# Interface mutations in a minibinder against SdhE

A tryptophan flanked by arginines marks the binding site on the target, the FAD assembly factor SdhE from Sterolibacterium. The binder is a helical miniprotein of 71 residues.

Target sequence: MNMNPPVLSPGRLRWHSRRALLELDLVLERFWQRQEQDGKPLDDEQAQILGELLQLEDHDLWDMLCGRQAVADPRWQALVATLAKV

Starting binder: QSEMEELRREYKEGVRKQLANFKSPKKRKKFEEASLAALEEVEKDPNLSVDEKYLALDKIVMAIARRIAAQ

This is the structural model for those sequences.
Amino acid sequence: MNMNPPVLSPGRLRWHSRRALLELDLVLERFWQRQEQDGKPLDDEQAQILGELLQLEDHDLWDMLCGRQAVADPRWQALVATLAKV
Amino acid sequence: QSEMEELRREYKEGVRKQLANFKSPKKRKKFEEASLAALEEVEKDPNLSVDEKYLALDKIVMAIARRIAAQ
């Protein structure tokens, strides 16, 4: 039995990446542009983790990306590191 | 059906949150009206899947926001 929540579709993930906090919105936009350039879709685990990160409020996610807050879940560390580099 | 109801709710909520990016009440009204008109047009397009509608709306809303911010 699969205990993980359903993976959101790429378009739905991209819509949820639109943020009122400009710095965060720009990071997420750069991430998606690089995904389009690479042509490699997120695997299910990456998509699930991104969906979880996108449920955070803007300042919580931003503080984690800029290193002001610790990464709350070890499963997030790789994607958070990727988002911090875009 | 229920996927489209979810899309409408999520889209309207996202647009509402983005209103904070505009300090002028006139710009907020223009942004909201243009964004809701875009939803109406995209929603009725039979050639787009629900996921493709999310993608189209993201691009359209970004374009609307940039156009209004430049005014």

All structures and binding outcomes here are computed predictions, not measurements.

At the start, binder Tyr11 in helix 1 and Tyr54, Asp58 and Val61 in helix 3 surround target Trp15, while acidic binder residues pair with target Arg12, Arg14 and Arg18. Each design makes one mutation in the parent sequence, the best binder so far, and is compared with it.

## 1. Q18N

Binder Gln18, in helix 1, grazes target Trp15 and Arg18. With Q18N, predicted affinity falls sharply, and the mutation is dropped. Asparagine makes no steady target contact, and binder Asp51 and Met62 lose contacts with target Arg12 and Glu29, respectively. The shorter side chain may lack the necessary reach, although such light original contacts hardly explain so large a loss.

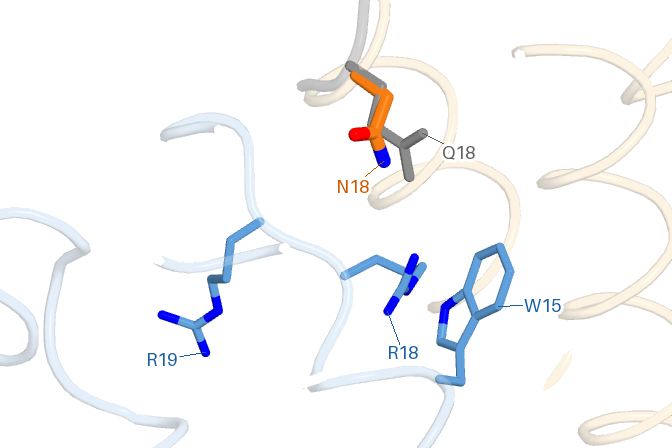
Q18N, with the old side chain in gray, the new one in orange, and target Trp15, Arg18 and Arg19 in blue. Here and below, any dashes link polar atoms that lie close in one sampled model; a bond that most other predictions lack is treated as absent in the text.

## 2. D51T

Binder Asp51, in helix 3, rests against target Ser9 and Pro10, hydrogen bonding to Ser9 and the backbone of Gly11 and Arg12. The D51T variant is predicted to bind far less tightly than the parent sequence and is discarded. Threonine only brushes target Ser9 and Gly11. Aspartate probably caps the start of the target helix, where exposed backbone amides favor a carboxylate.

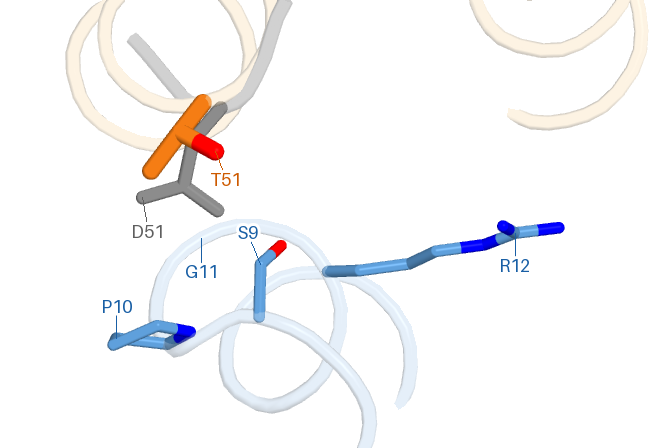
D51T beside target Ser9, Pro10, Gly11 and Arg12.

## 3. V61I

Binder Val61, in helix 3, lies against target Trp15. The computed verdict on V61I is that it destabilizes binding, so valine stays. Isoleucine still meets the tryptophan, but binder Met62 loses contact with target Glu29. The extra carbon may crowd a snug fit and displace its neighbor.

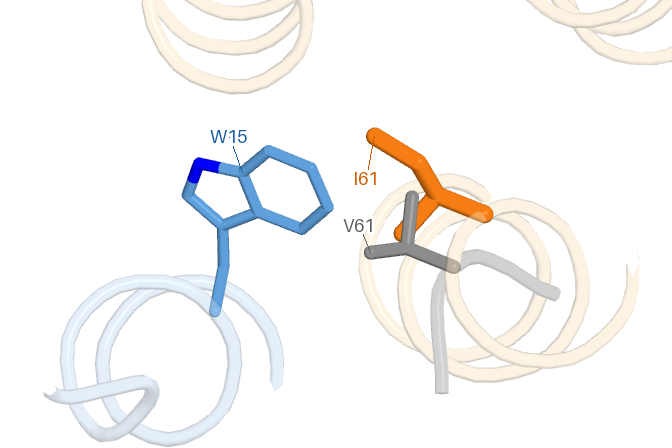
V61I beside target Trp15.

## 4. D58R

Binder Asp58, in helix 3, forms salt bridges with target Arg14 and Arg18, touches Trp15 and sits near the like-charged Glu29. When D58R is evaluated, the result is predicted to be a much looser binder, and it is rejected. The complex has no reliable modeled arrangement. Reversing the charge likely turns attraction to the target arginines into repulsion.

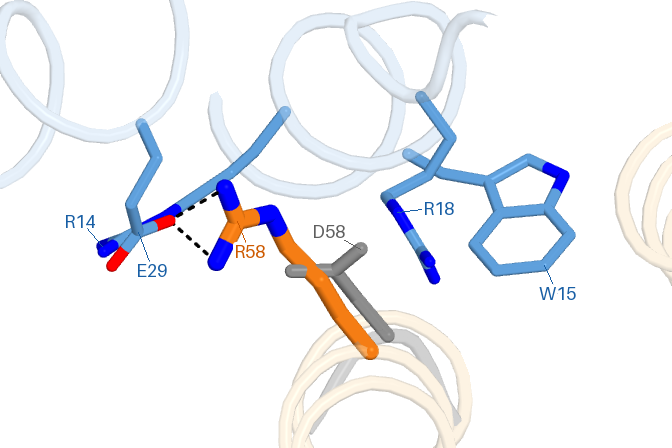
D58R with target Arg14, Trp15, Arg18 and Glu29.

## 5. L55T

Binder Leu55, in helix 3, makes glancing contact with target Gly11 and Arg14. Here L55T raises predicted binding and enters the parent sequence. Threonine touches the same residues just as lightly, while binder Lys59 gains a salt bridge to target Glu36 and approaches Arg14. A smaller, polar residue may suit this charged surface, though the benefit could be indirect.

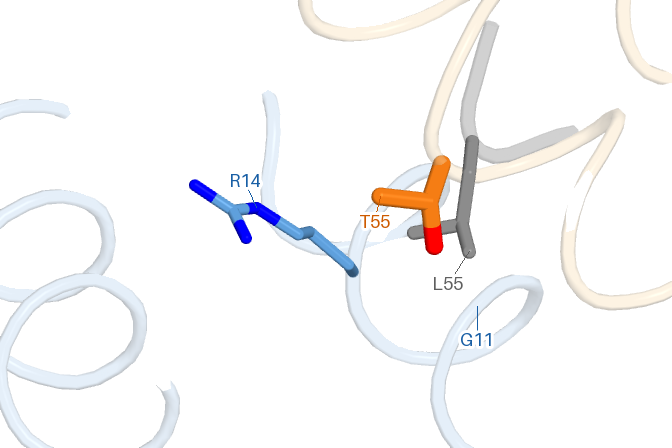
L55T beside target Gly11 and Arg14.

## 6. D58I

Binder Asp58 still pairs with target Arg14 and Arg18 alongside Trp15. The mutation modeled in this case is D58I, and it appears to impair binding severely, so it is not kept. The binder cannot be placed on the target with confidence. A hydrocarbon side chain presumably leaves the arginines without their countercharge.

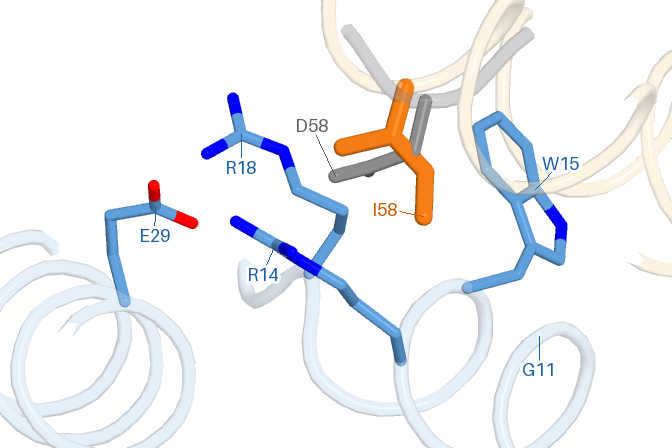
D58I with target Gly11, Arg14, Trp15, Arg18 and Glu29.

## 7. E6I

Binder Glu6, in helix 1, lies along target Arg12 and forms a salt bridge with it. With E6I, computed affinity rises, and the parent sequence becomes E6I+L55T. Isoleucine only skims the arginine. The lost bridge may be dispensable because binder Glu10 also pairs with that residue, but the contacts do not explain the gain.

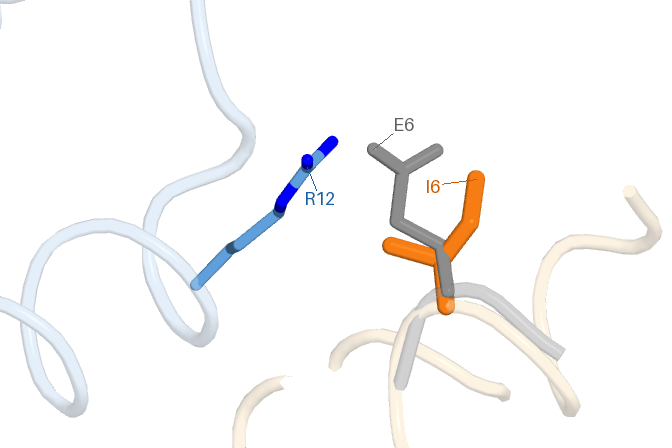
E6I beside target Arg12.

## 8. D51E

Binder Asp51 hydrogen bonds to target Ser9 and the backbone of Gly11 and Arg12. The D51E variant is expected to bind less tightly than the parent sequence and is set aside. Glutamate keeps the bonds to target Ser9 and Gly11 but misses Arg12. Elsewhere, binder Lys59 and Met62 lose contacts while Glu10 and Asn21 gain them. The longer acid seems to preserve more of the helix cap than threonine does, without matching the fit of aspartate.

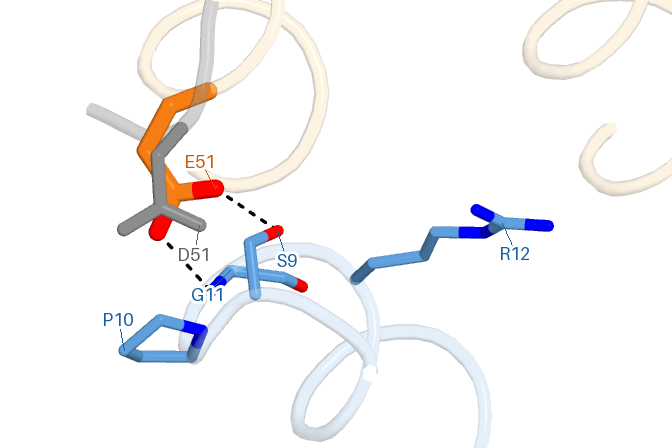
D51E beside target Ser9, Pro10, Gly11 and Arg12.

## 9. Y54S

Binder Tyr54, in helix 3, nestles against target Gly11, Arg12 and Trp15. The prediction for Y54S is a strong destabilization of binding, and tyrosine is retained. No dependable binding geometry emerges. The target glycine probably leaves room for a broad ring, a space that serine cannot fill.

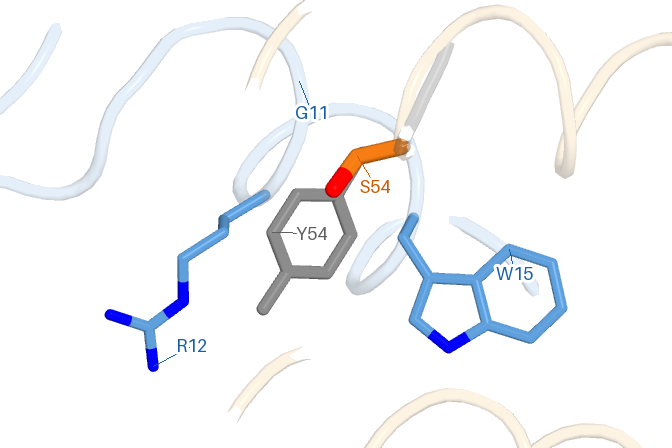
Y54S with target Gly11, Arg12 and Trp15.

## 10. D58E

D58E lengthens the binder acid that bridges target Arg14 and Arg18. On evaluation, it gives a looser predicted binder, and the parent sequence stands. Glutamate keeps the salt bridges and the contact with target Trp15. Binder Tyr54 gains a hydrogen bond to target Arg12, but binder Met62 parts from target Glu29. Charge alone seems insufficient, with the shorter acid likely fitting better.

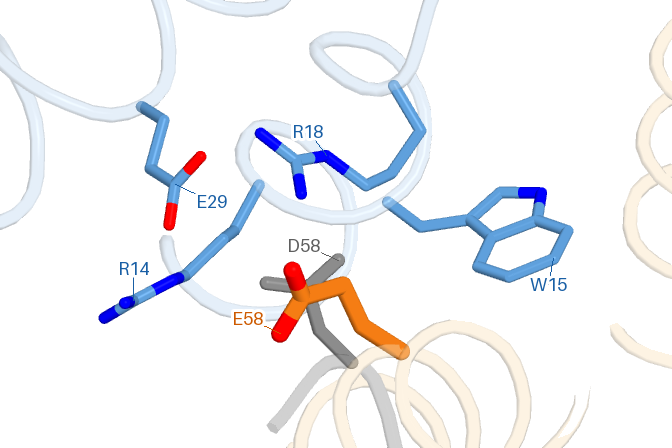
D58E with target Arg14, Trp15, Arg18 and Glu29.

## 11. K59Q

Binder Lys59, in helix 3, pairs with target Glu36 while lying near the positive Arg14. Here K59Q lowers predicted binding and is not carried forward. Glutamine only grazes target Arg14, and binder Tyr54 gains a hydrogen bond to target Arg12. In this parent sequence, losing the salt bridge may cost more than glutamine returns, though that does not establish a need for positive charge.

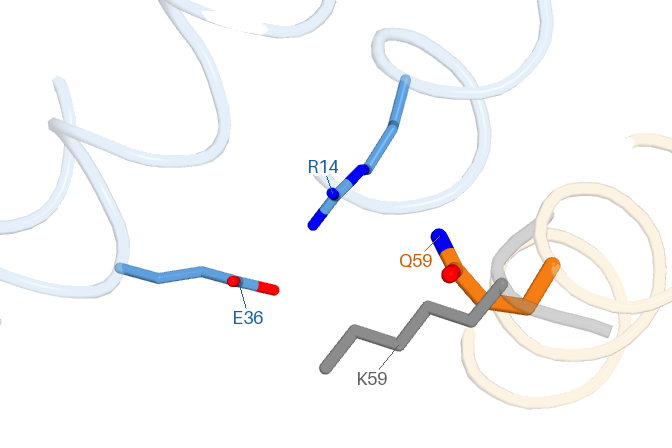
K59Q with target Arg14 and Glu36.

## 12. D58I

D58I now replaces the binder's partner for target Arg14 and Arg18 in a parent sequence that includes E6I. As modeled, it appears to weaken binding greatly, and aspartate remains. Isoleucine rests against target Arg14 and Trp15 without salt bridges. Binder Asp51 loses its bond to the target Arg12 backbone, and binder Val61 leaves target Trp15. Nonpolar contact apparently cannot replace charge pairing here.

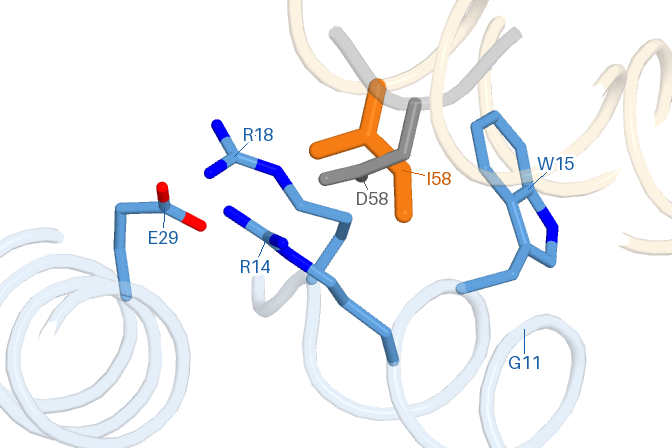
D58I beside target Gly11, Arg14, Trp15, Arg18 and Glu29.

## 13. Y54E

The ring of binder Tyr54 covers target Gly11, Arg12 and Trp15. With Y54E, predicted affinity drops steeply, and the mutation is discarded. Glutamate forms a salt bridge with target Arg12, but the binder sits differently on the target. Together with Y54S, this suggests that the ring helps seat the binder in a way that a complementary charge does not.

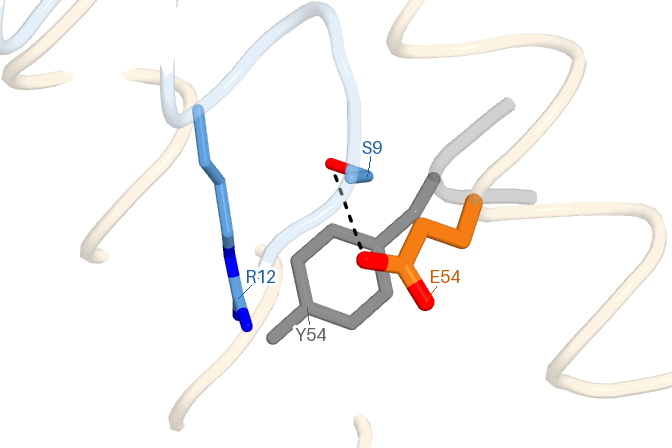
Y54E with target Ser9 and Arg12, the old binder superimposed on the new pose.

## 14. N21D

Binder Asn21, in helix 1, lightly touches target Ala20. The N21D variant is predicted to bind about as tightly as the parent sequence, which is kept. Aspartate has no steady target contact, and binder Tyr54 gains a hydrogen bond to target Arg12. The position is probably too peripheral for the added charge to matter.

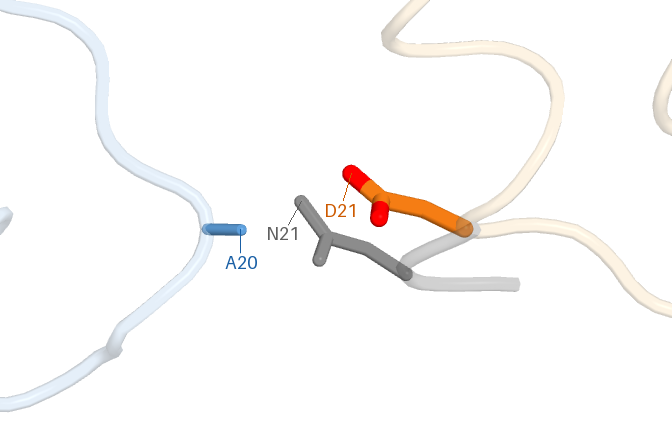
N21D beside target Ala20.

## 15. A65R

Binder Ala65, in helix 3, has no consistent contact with the target. The computed verdict on A65R is that it stabilizes binding, and it joins the parent sequence. Arginine forms a salt bridge with target Asp25 despite approaching Arg18, and binder Gln18 now settles against that target arginine. The long side chain likely reaches an acid that alanine cannot, outweighing the nearby repulsion.

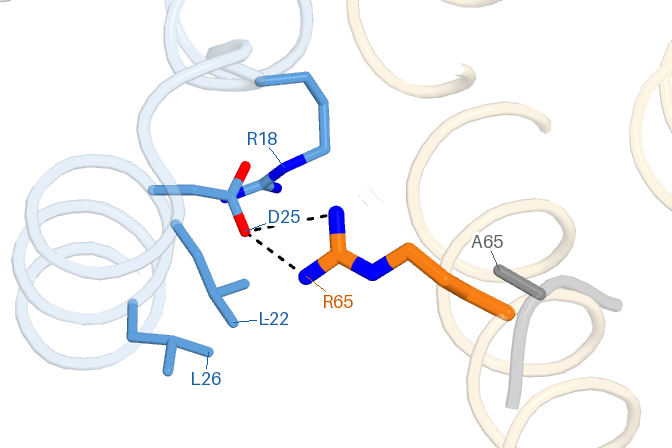
A65R with target Arg18, Leu22, Asp25 and Leu26.

## 16. Q18L

Binder Gln18 now rests on target Arg18. When Q18L is evaluated, the predicted binding is about as tight as before, and glutamine stays. Leucine lies against target Arg18 and Arg19, and binder Asn21 gains a hydrogen bond to the backbone of target Ala20. Compared with Q18N, on an earlier parent sequence, this suggests that enough side-chain surface to meet the target matters more than an amide.

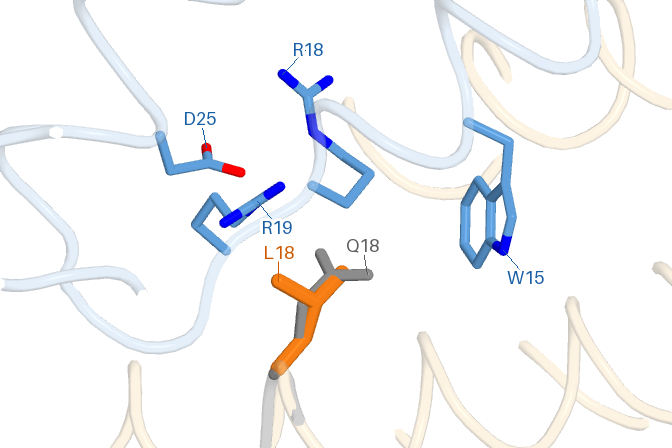
Q18L with target Trp15, Arg18, Arg19 and Asp25.

## 17. K59W

Binder Lys59 still bridges to target Glu36 near Arg14. Here K59W keeps predicted binding roughly steady, and the parent sequence is unchanged. Tryptophan makes no lasting target contact, while binder Asn21 gains one with target Leu22. The salt bridge therefore seems dispensable in this design. The contacts do not clearly explain why tryptophan is tolerated when glutamine is not, and the comparison is complicated by the addition of A65R in between.

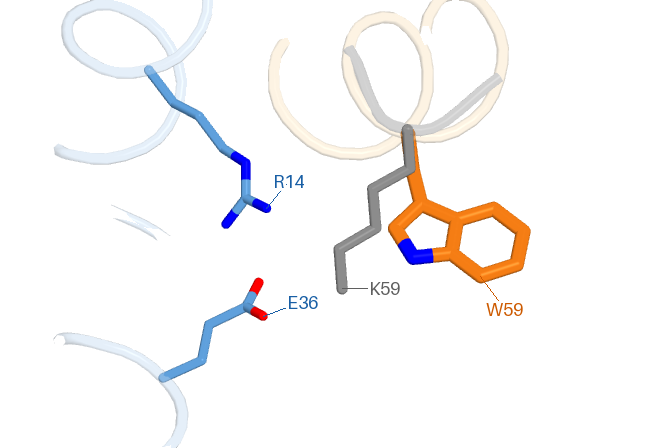
K59W with target Arg14 and Glu36.

## The final design and what the target favors

The best design is E6I+L55T+A65R. It is predicted to bind far better than the starting binder, with a confidently modeled interface.

Final binder: QSEMEILRREYKEGVRKQLANFKSPKKRKKFEEASLAALEEVEKDPNLSVDEKYTALDKIVMAIRRRIAAQ

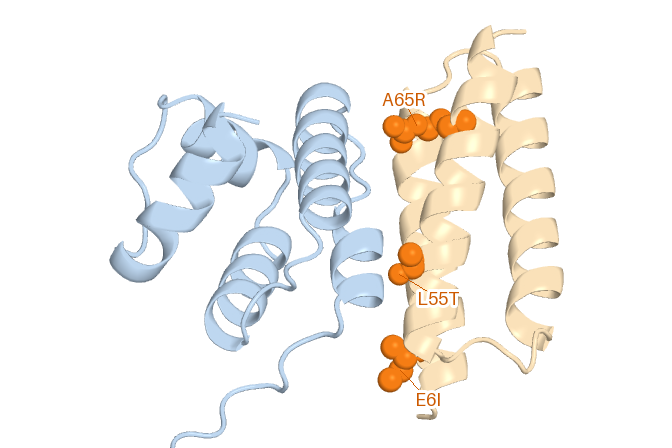
The final complex, with the target in pale blue, the binder in pale orange and the side chains of E6I+L55T+A65R as orange spheres.

The predictions favor an interface carried by binder helix 3. Position 51 prefers aspartate to cap the target helix at Gly11 and Arg12, position 54 a tyrosine ring beside target Trp15, and position 58 aspartate to pair with target Arg14 and Arg18. A compact valine suits position 61, and arginine at 65 extends the interface to target Asp25. In binder helix 1, Glu10 meets target Arg12, Trp15 and His16, and binder Tyr11 and Val15 line the tryptophan, although these positions are untested.

At the binder's margins, the predictions favor isoleucine over glutamate at 6 and threonine over leucine at 55. They accept glutamine or leucine at 18, asparagine or aspartate at 21, and lysine or tryptophan at 59. The changes most to avoid are removing the acid at 51 or 58, trading the ring at 54 for serine or glutamate, and shortening 18 to asparagine. Lesser predicted losses follow from glutamine at 59 and from adding even one carbon at 51, 58 or 61, so the center of this site appears to select for length as well as chemistry.